The target is a transglutaminase-like domain-containing protein, or possibly one domain of it, and the binder is a 63-residue minibinder. All structures here are computed, and every change in binding is a prediction, not a measurement.

Target sequence: MPKGSFVPSTLIDIITRDRGAEAYSDYAEFKITDPDVIVSAARQTLDSIPPSFGSCVMVSAGFTAILKSQGIPAVVVLGDLLINGQYAFECRGNIPGATYEGEFVEAKWDGHAWVMLAGVLCDLSIFRSAYATITPSNLKTFIGQQFGEGKGALMCPHDSMPVGMEFVPKFALNDDQILGILDGLSRQALETK

Starting binder sequence: QYDDDDDYPWILIINEEAENEESAIIAYRLREDEDGEEYWERLDRIELYVDENGKLKVRAILN

Predicted starting complex, target first:
Amino acid sequence: MPKGSFVPSTLIDIITRDRGAEAYSDYAEFKITDPDVIVSAARQTLDSIPPSFGSCVMVSAGFTAILKSQGIPAVVVLGDLLINGQYAFECRGNIPGATYEGEFVEAKWDGHAWVMLAGVLCDLSIFRSAYATITPSNLKTFIGQQFGEGKGALMCPHDSMPVGMEFVPKFALNDDQILGILDGLSRQALETK
Amino acid sequence: QYDDDDDYPWILIINEEAENEESAIIAYRLREDEDGEEYWERLDRIELYVDENGKLKVRAILN
Repeated sequence: MPKGSFVPSTLIDIITRDRGAEAYSDYAEFKITDPDVIVSAARQTLDSIPPSFGSCVMVSAGFTAILKSQGIPAVVVLGDLLINGQYAFECRGNIPGATYEGEFVEAKWDGHAWVMLAGVLCDLSIFRSAYATITPSNLKTFIGQQFGEGKGALMCPHDSMPVGMEFVPKFALNDDQILGILDGLSRQALETK
Repeated sequence: QYDDDDDYPWILIINEEAENEESAIIAYRLREDEDGEEYWERLDRIELYVDENGKLKVRAILN
């Protein structure tokens, strides 16, 4: 049985195109020294962004911001998620950059978002997405059968995805996009407290 | 702790409902049985570490 597929050369091109060659070098040359920092950052992200207003884009941006504060050059990637060859999410375009208004833009965007960190794919929202009120039935079924309910984040080396799960990268967020997402997240948190 | 074969793929699940980091992580590790058939071994007590090449790895904590 083939393992899930993820093409590293495609990611190189995307990071270079969307963030520049230096950003790719920082990403590719970084070596993890303390794995507990990564787990703690993931838990902090999930604790800080409740499911009621956290999205794959917001959770991914938040995780990347915490990692950056620790000197870890992670990359937020936008793309497709396929389950057994069928779309769970289809990325139809990029996200607008931040503006003076700092609008939260996820409501108008189609796709899936995750984080790449030292060759490890980190999806902090896969379980939230699978068990949301409105979700693709193929995603809910697959995640439930493979892992059960009530989890949070999935991490694995990019070449070790479960059979039938495919992440297809299309864009890498730049700093302006991440700032816009984080500003929108802060506004949403103030409005719902 | 016991050494494991670290050449097999792994998947880490972080449980956002957990009270502490030790109880938050569950791993699956792809193994082969004596007949060469692949299976996912669930590991409930694990340690994350970095090998000599800078790669993130998972190993089981055995009592």

The site centers on a target strand running from G152 to P157. Around it lie helices bearing V39, R43, L46, F127 and F147, and loops bearing I32, P35, K151 and P162. The binder's first strand pairs with the target strand through backbone hydrogen bonds. Each step mutates the parent sequence, meaning the best design so far, and is compared with it.

## Step 1: E16K and I26P

Binder E16, in the loop after the first strand, forms a salt bridge with target R128 and rests against L46 and G152. Binder I26, in the second strand, lies against target K151. With both mutated, predicted affinity falls, and the parent sequence stays.

The new lysine loses the salt bridge, instead touching target K151 and making a backbone hydrogen bond to G150. The proline has no steady contact. Lacking an amide hydrogen, proline fits strands poorly and may be the problem, though the charge reversal could also contribute.

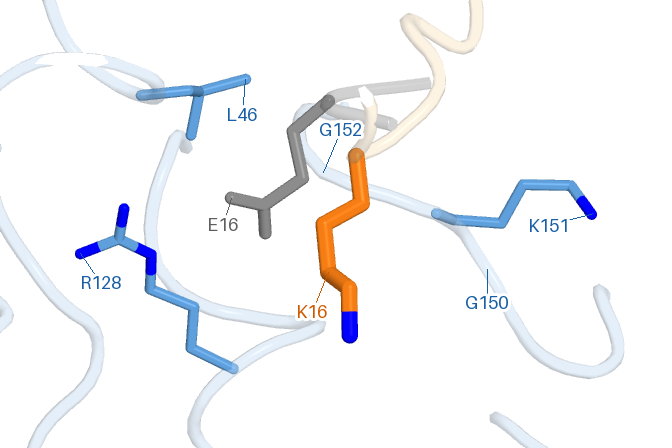
E16K near target L46, R128, G150, K151 and G152, with the old side chain gray, the new one orange and target residues blue. The close-ups each come from a single predicted structure, whose polar contacts are dashed; only those that persist from model to model count as bonds in the text.

## Step 2: L12V and I14F

Both positions are in the binder's first strand. L12 meets target M155 through backbone hydrogen bonding and side-chain packing. I14 bonds to the backbone of target G152 and A153 and packs against V39, R43, A153 and M155. Predicted affinity falls sharply, so neither mutation is kept.

The backbone bonds survive, but the shorter valine no longer packs against target M155, and the phenylalanine trades R43 for A42. Binder A18 and E21 also lose their hydrogen bonds to that helix. Valine may be too small, or the ring too bulky.

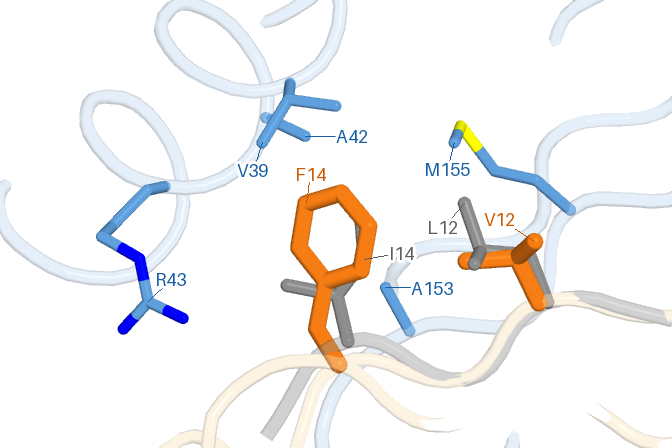
I14F and L12V beside target V39, A42, R43, A153 and M155.

## Step 3: E16Q and Y28M

This step removes the charge of binder E16, the partner of target R128, and replaces Y28, which leans on target F147 from the second strand. The result is a fall in predicted affinity, and the pair is dropped.

The glutamine retains only target L46, while the methionine still reaches F147. Packing also thins along the binder's first strand. Giving up the salt bridge with nothing in return is a plausible cost, as is losing an aromatic neighbor for F147.

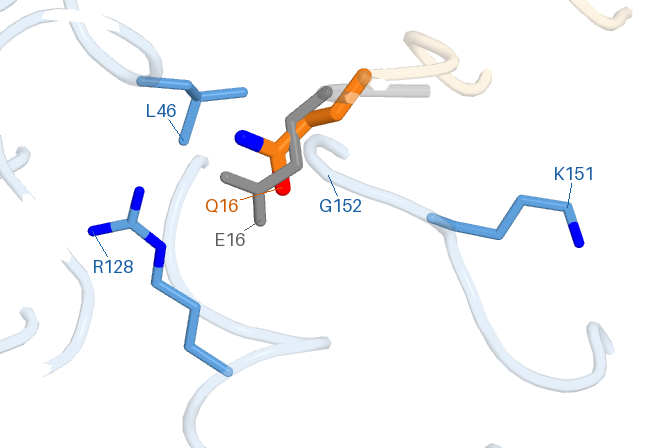
E16Q with target L46, R128, K151 and G152.

## Step 4: I11Y and E16L

Binder I11, in the first strand, sits against a hydrophobic patch of target F147, L154, C156 and P162. Binder E16 still holds its salt bridge to target R128. Predicted affinity rises, and both mutations enter the parent sequence.

The tyrosine touches the same patch, perhaps covering it more fully. The leucine packs against target K151 and G152 and makes a backbone hydrogen bond to G150, while binder W10 gains a hydrogen bond to target S160. The salt bridge is evidently dispensable here. Lysine at position 16 also bonded to G150, so that bond alone does not explain the gain, and neither mutation can be credited separately.

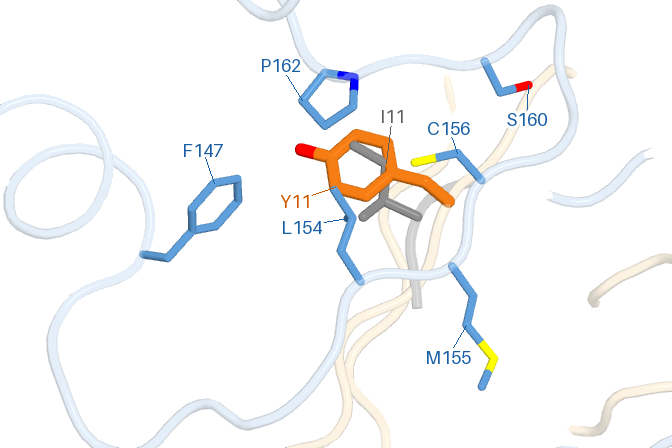
I11Y among target F147, L154, M155, C156, S160 and P162.

## Step 5: I26D and G54D

Aspartate replaces both binder I26, which lies against target K151, and G54, which grazes target K31 from the fifth strand. Predicted affinity falls steeply, and the parent sequence is unchanged.

No reliable binding arrangement emerges, although both acids replace residues near target lysines. Aspartate is a poor strand former, and glycine can adopt backbone angles that other residues resist, so either mutation could disturb the binder's fold.

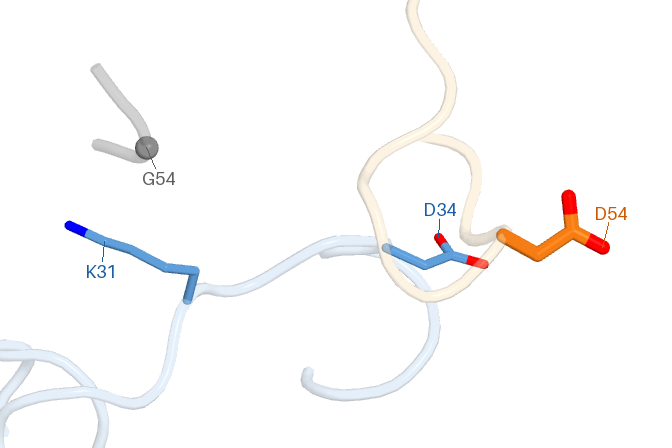
G54D near target K31 and D34, with the variant overlaid on the parent's pose.

## Step 6: I14L and N20D

In the current parent sequence, binder I14 packs against target R43 and A153 and bonds to the backbone of G152 and A153. Binder N20 is a loop residue with no lasting target contact. Predicted affinity is about level, and the parent sequence stands.

The leucine keeps the backbone bonds and the packing on target A153, though not R43, and the aspartate stays clear of the target. An aliphatic side chain of the same size appears to be tolerated at position 14.

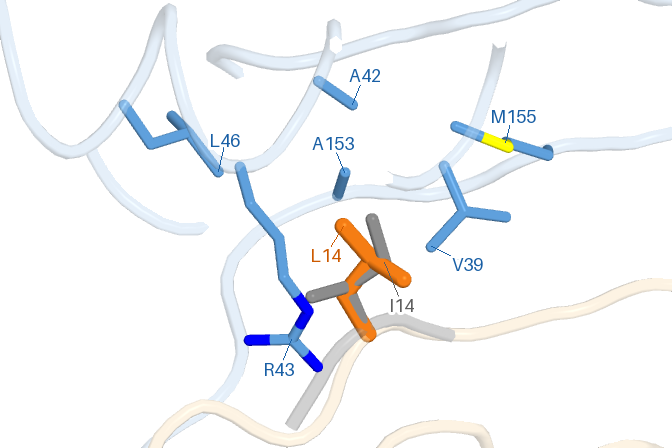
I14L beside target V39, A42, R43, L46, A153 and M155.

## Step 7: I14L and N53D

The same change to binder I14, next to target R43 and A153, now comes with a mutation of loop residue N53, which only brushes target K31. There is little change in predicted affinity, and neither is adopted.

The leucine behaves as in step 6. The aspartate still just skims target K31, which suggests that opposite charges add little when they hardly meet.

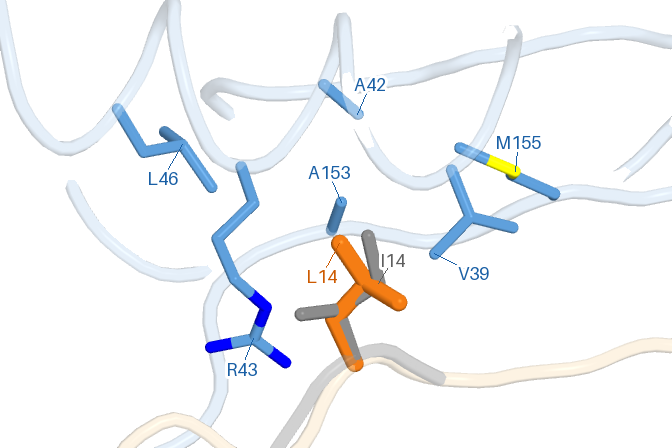
I14L with target V39, A42, R43, L46, A153 and M155 around it.

## Step 8: L12E and L30V

Binder L12 packs against target M155 and pairs with its backbone, while L30, in the second strand, touches target M1. A large fall in predicted affinity follows, and both mutations are discarded.

The variant has no dependable placement on the target. A carboxylate beside methionine would give up water without gaining a charged partner, which could disrupt the strand pairing. A role for L30V cannot be excluded.

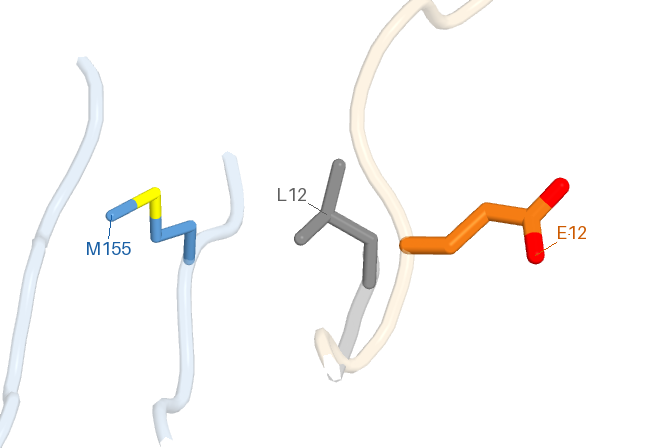
L12E next to target M155.

## Step 9: L48F and Y49K

These neighbors are in the binder's fourth strand, where L48 rests on target P35 and Y49 scarcely reaches it. Predicted affinity falls a long way, leaving the parent sequence in place.

The phenylalanine touches target V39 as well as P35, the lysine makes no steady contact, and binder V50 loses target I32. The ring may crowd this edge of the interface, or the tyrosine may have supported the binder's sheet. The contacts alone do not account for so large a loss.

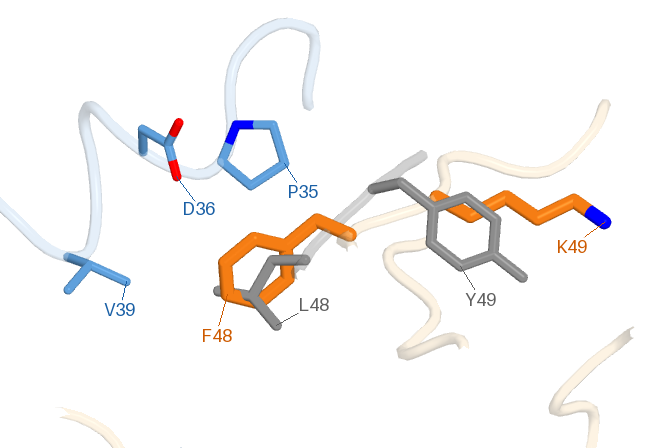
L48F and Y49K near target P35, D36 and V39.

## Step 10: I14L and I46F

Binder I14, against target R43 and A153, again becomes leucine. The other position, I46 in the fourth strand, has no steady target contact. This time predicted affinity rises, and the parent sequence takes on both mutations.

The leucine keeps the isoleucine's contacts, and the phenylalanine does not engage the target. Elsewhere, binder W40 gains packing on target K3, and G54 gains a backbone hydrogen bond to target I32. Binder L12, L48 and L56 lose packing on target M155, P35 and I32, respectively. Since I14L came with no gain in steps 6 and 7, I46F may act indirectly through the binder's own packing, but it is never tested alone.

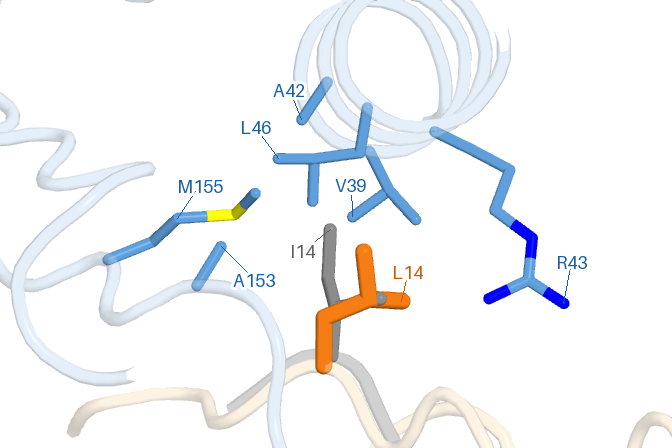
I14L shown against target V39, A42, R43, L46, A153 and M155.

## Step 11: L30M and N53D

Binder L30 now lies against target K3, and N53 remains at the fringe of target K31. Predicted affinity holds roughly steady, so the parent sequence is retained.

The methionine only grazes target P2, and binder W40 loses target K3, while position 53 gains a hydrogen bond to target K31 involving the backbone. These peripheral changes may cancel or simply matter little.

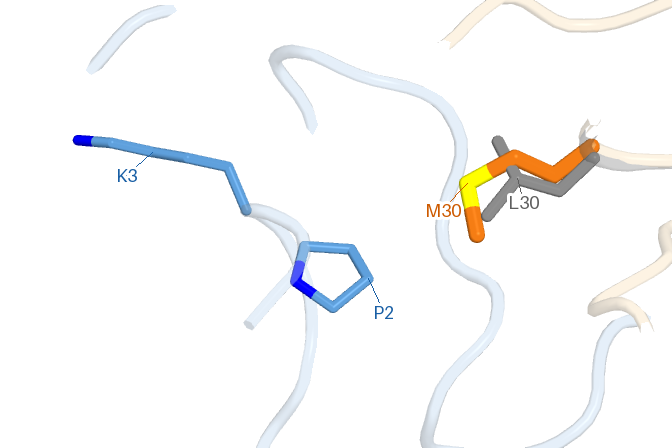
L30M near target P2 and K3.

## Step 12: Y11N and E17K

Binder Y11 covers target F147, L154, C156 and P162, and loop residue E17 touches target G150. Predicted affinity falls markedly, and the mutations are set aside.

The lysine keeps the G150 contact, but the asparagine reaches only target L154. Binder W10 and W40 both lose their hold on target S160. A small polar side chain probably leaves the hydrophobic patch poorly covered, although the added positive charge near target K151 could also hurt.

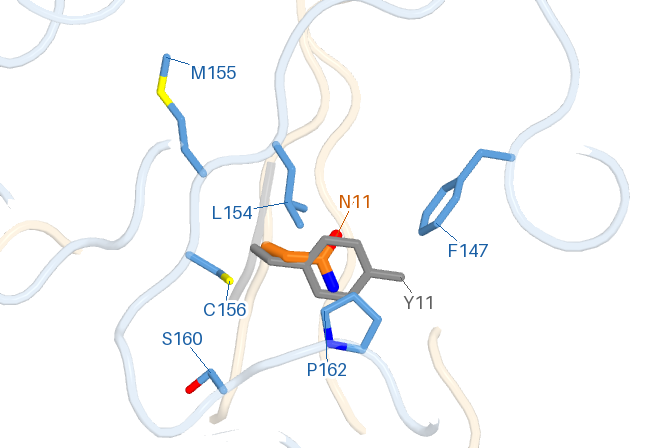
Y11N among target F147, L154, M155, C156, S160 and P162.

## Step 13: Y11L and N15L

Leucine replaces both binder Y11, on the patch around target F147 and P162, and N15, which touches target K151 from the first strand. The fall in predicted affinity is large, and the parent sequence stays.

The binder docks differently. Its L15 now packs against target F127, F147, K151 and L154, the partners of binder I13 in the parent sequence, while L11 only skims target P157. The new hydrophobic residue at 15 may encourage the strand to slip. Because isoleucine at 11 supported the original arrangement, loss of the ring alone is an unlikely explanation.

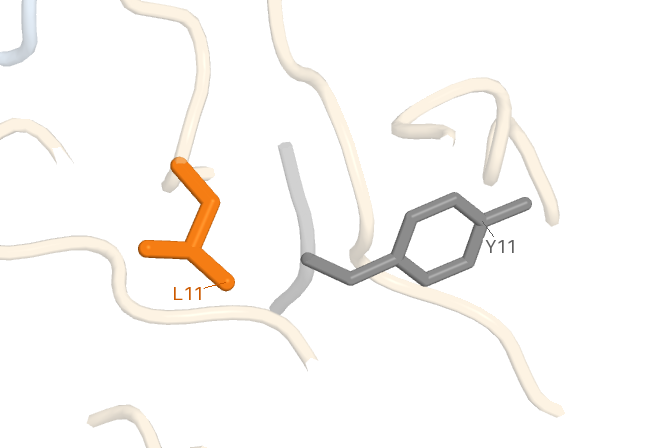
Y11L with the parent binder overlaid on the new pose and no target residue near enough to draw.

## Step 14: L12R and E38N

At this point binder L12 holds target M155 through its backbone only. Binder E38, in the third strand, touches target P2. Predicted affinity falls heavily, and neither mutation is carried forward.

No convincing complex is predicted. As with glutamate in step 8, a charge may be unwelcome near target M155 and V39. The leucine could also help hold the binder's fold, and the effect of E38N is not separable.

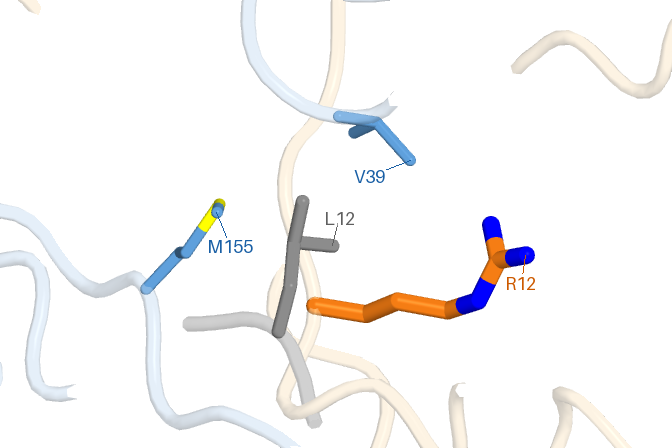
L12R near target V39 and M155.

## Step 15: L12K and G54S

Both binder residues make backbone hydrogen bonds, L12 to target M155 and G54 to target I32. Together the mutations produce a steep fall in predicted affinity and are not kept.

The binder again finds no well-defined position. Charges of either sign at 12 now share this outcome, suggesting a need for a nonpolar side chain. Both replacements of G54 share it too, so the glycine may also matter.

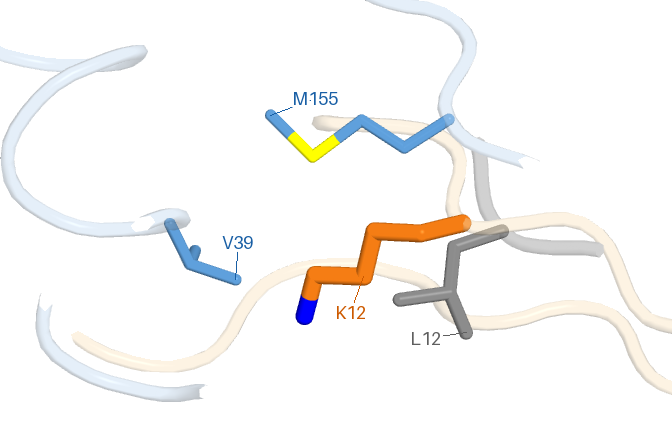
L12K beside target V39 and M155.

## Step 16: I13T and L48I

Binder I13, mid-way along the first strand, nestles against target F127, F147, K151 and L154. Binder L48 lightly touches target P35, D36 and V39. Predicted affinity falls substantially, and the parent sequence remains.

The threonine loses target L154, and neighboring binder residues lose packing on target R43 and K151. The isoleucine at 48 settles on target P35, and binder W40 and L56 gain contacts, but these do not compensate. Threonine keeps isoleucine's branching but is smaller and polar, so it probably fills this hydrophobic spot less well. L48I may share in the loss.

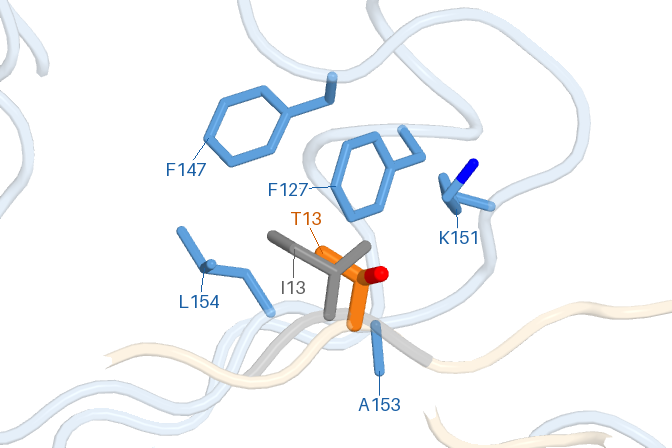
I13T with target F127, F147, K151, A153 and L154.

## The resulting design and its site

The best design overall comes from step 10 and carries I11Y, I14L, E16L and I46F. Its predicted affinity is higher than that of the start, and its interface is modelled with confidence.

Final binder sequence: QYDDDDDYPWYLILNLEAENEESAIIAYRLREDEDGEEYWERLDRFELYVDENGKLKVRAILN

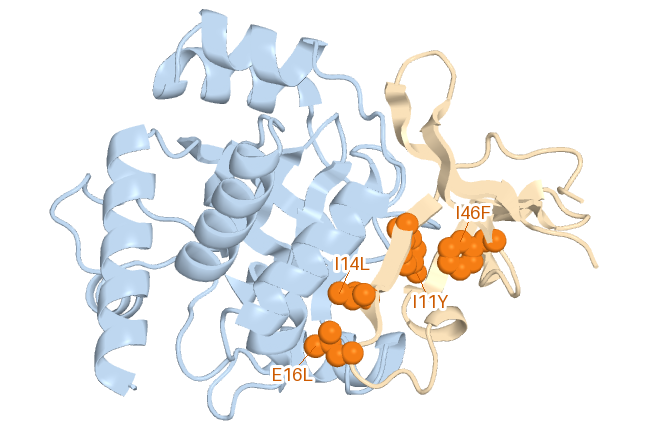
The whole final complex, with the target pale blue, the binder pale orange and side chains that differ from the start as orange spheres.

Because every step changes two residues, preferences at single positions are inferences. The predictions favor a binder strand paired with the target's backbone, with binder positions 12, 14 and 16 bonding to target M155, G152 and A153, and G150, respectively. Position 11 suits a large side chain such as tyrosine over target F147, L154, C156 and P162, and position 13 suits isoleucine against target F127, F147 and L154. Leucine is favored at 12, and either leucine or isoleucine at 14. Leucine serves at 16 without a salt bridge. Away from this strand, the favored design keeps I26 against target K151, V50 against target I32 and P35, and glycine at 54, along with a phenylalanine at 46 whose role is unexplained.

The predictions argue against charge at binder position 12, small polar residues at 11 or 13, and proline or aspartate at 26. They also counsel caution with aromatic bulk at 14 or 48 and an extra hydrophobic residue at 15. Adding acids in the loops at 20 or 53 brings no apparent gain in predicted affinity.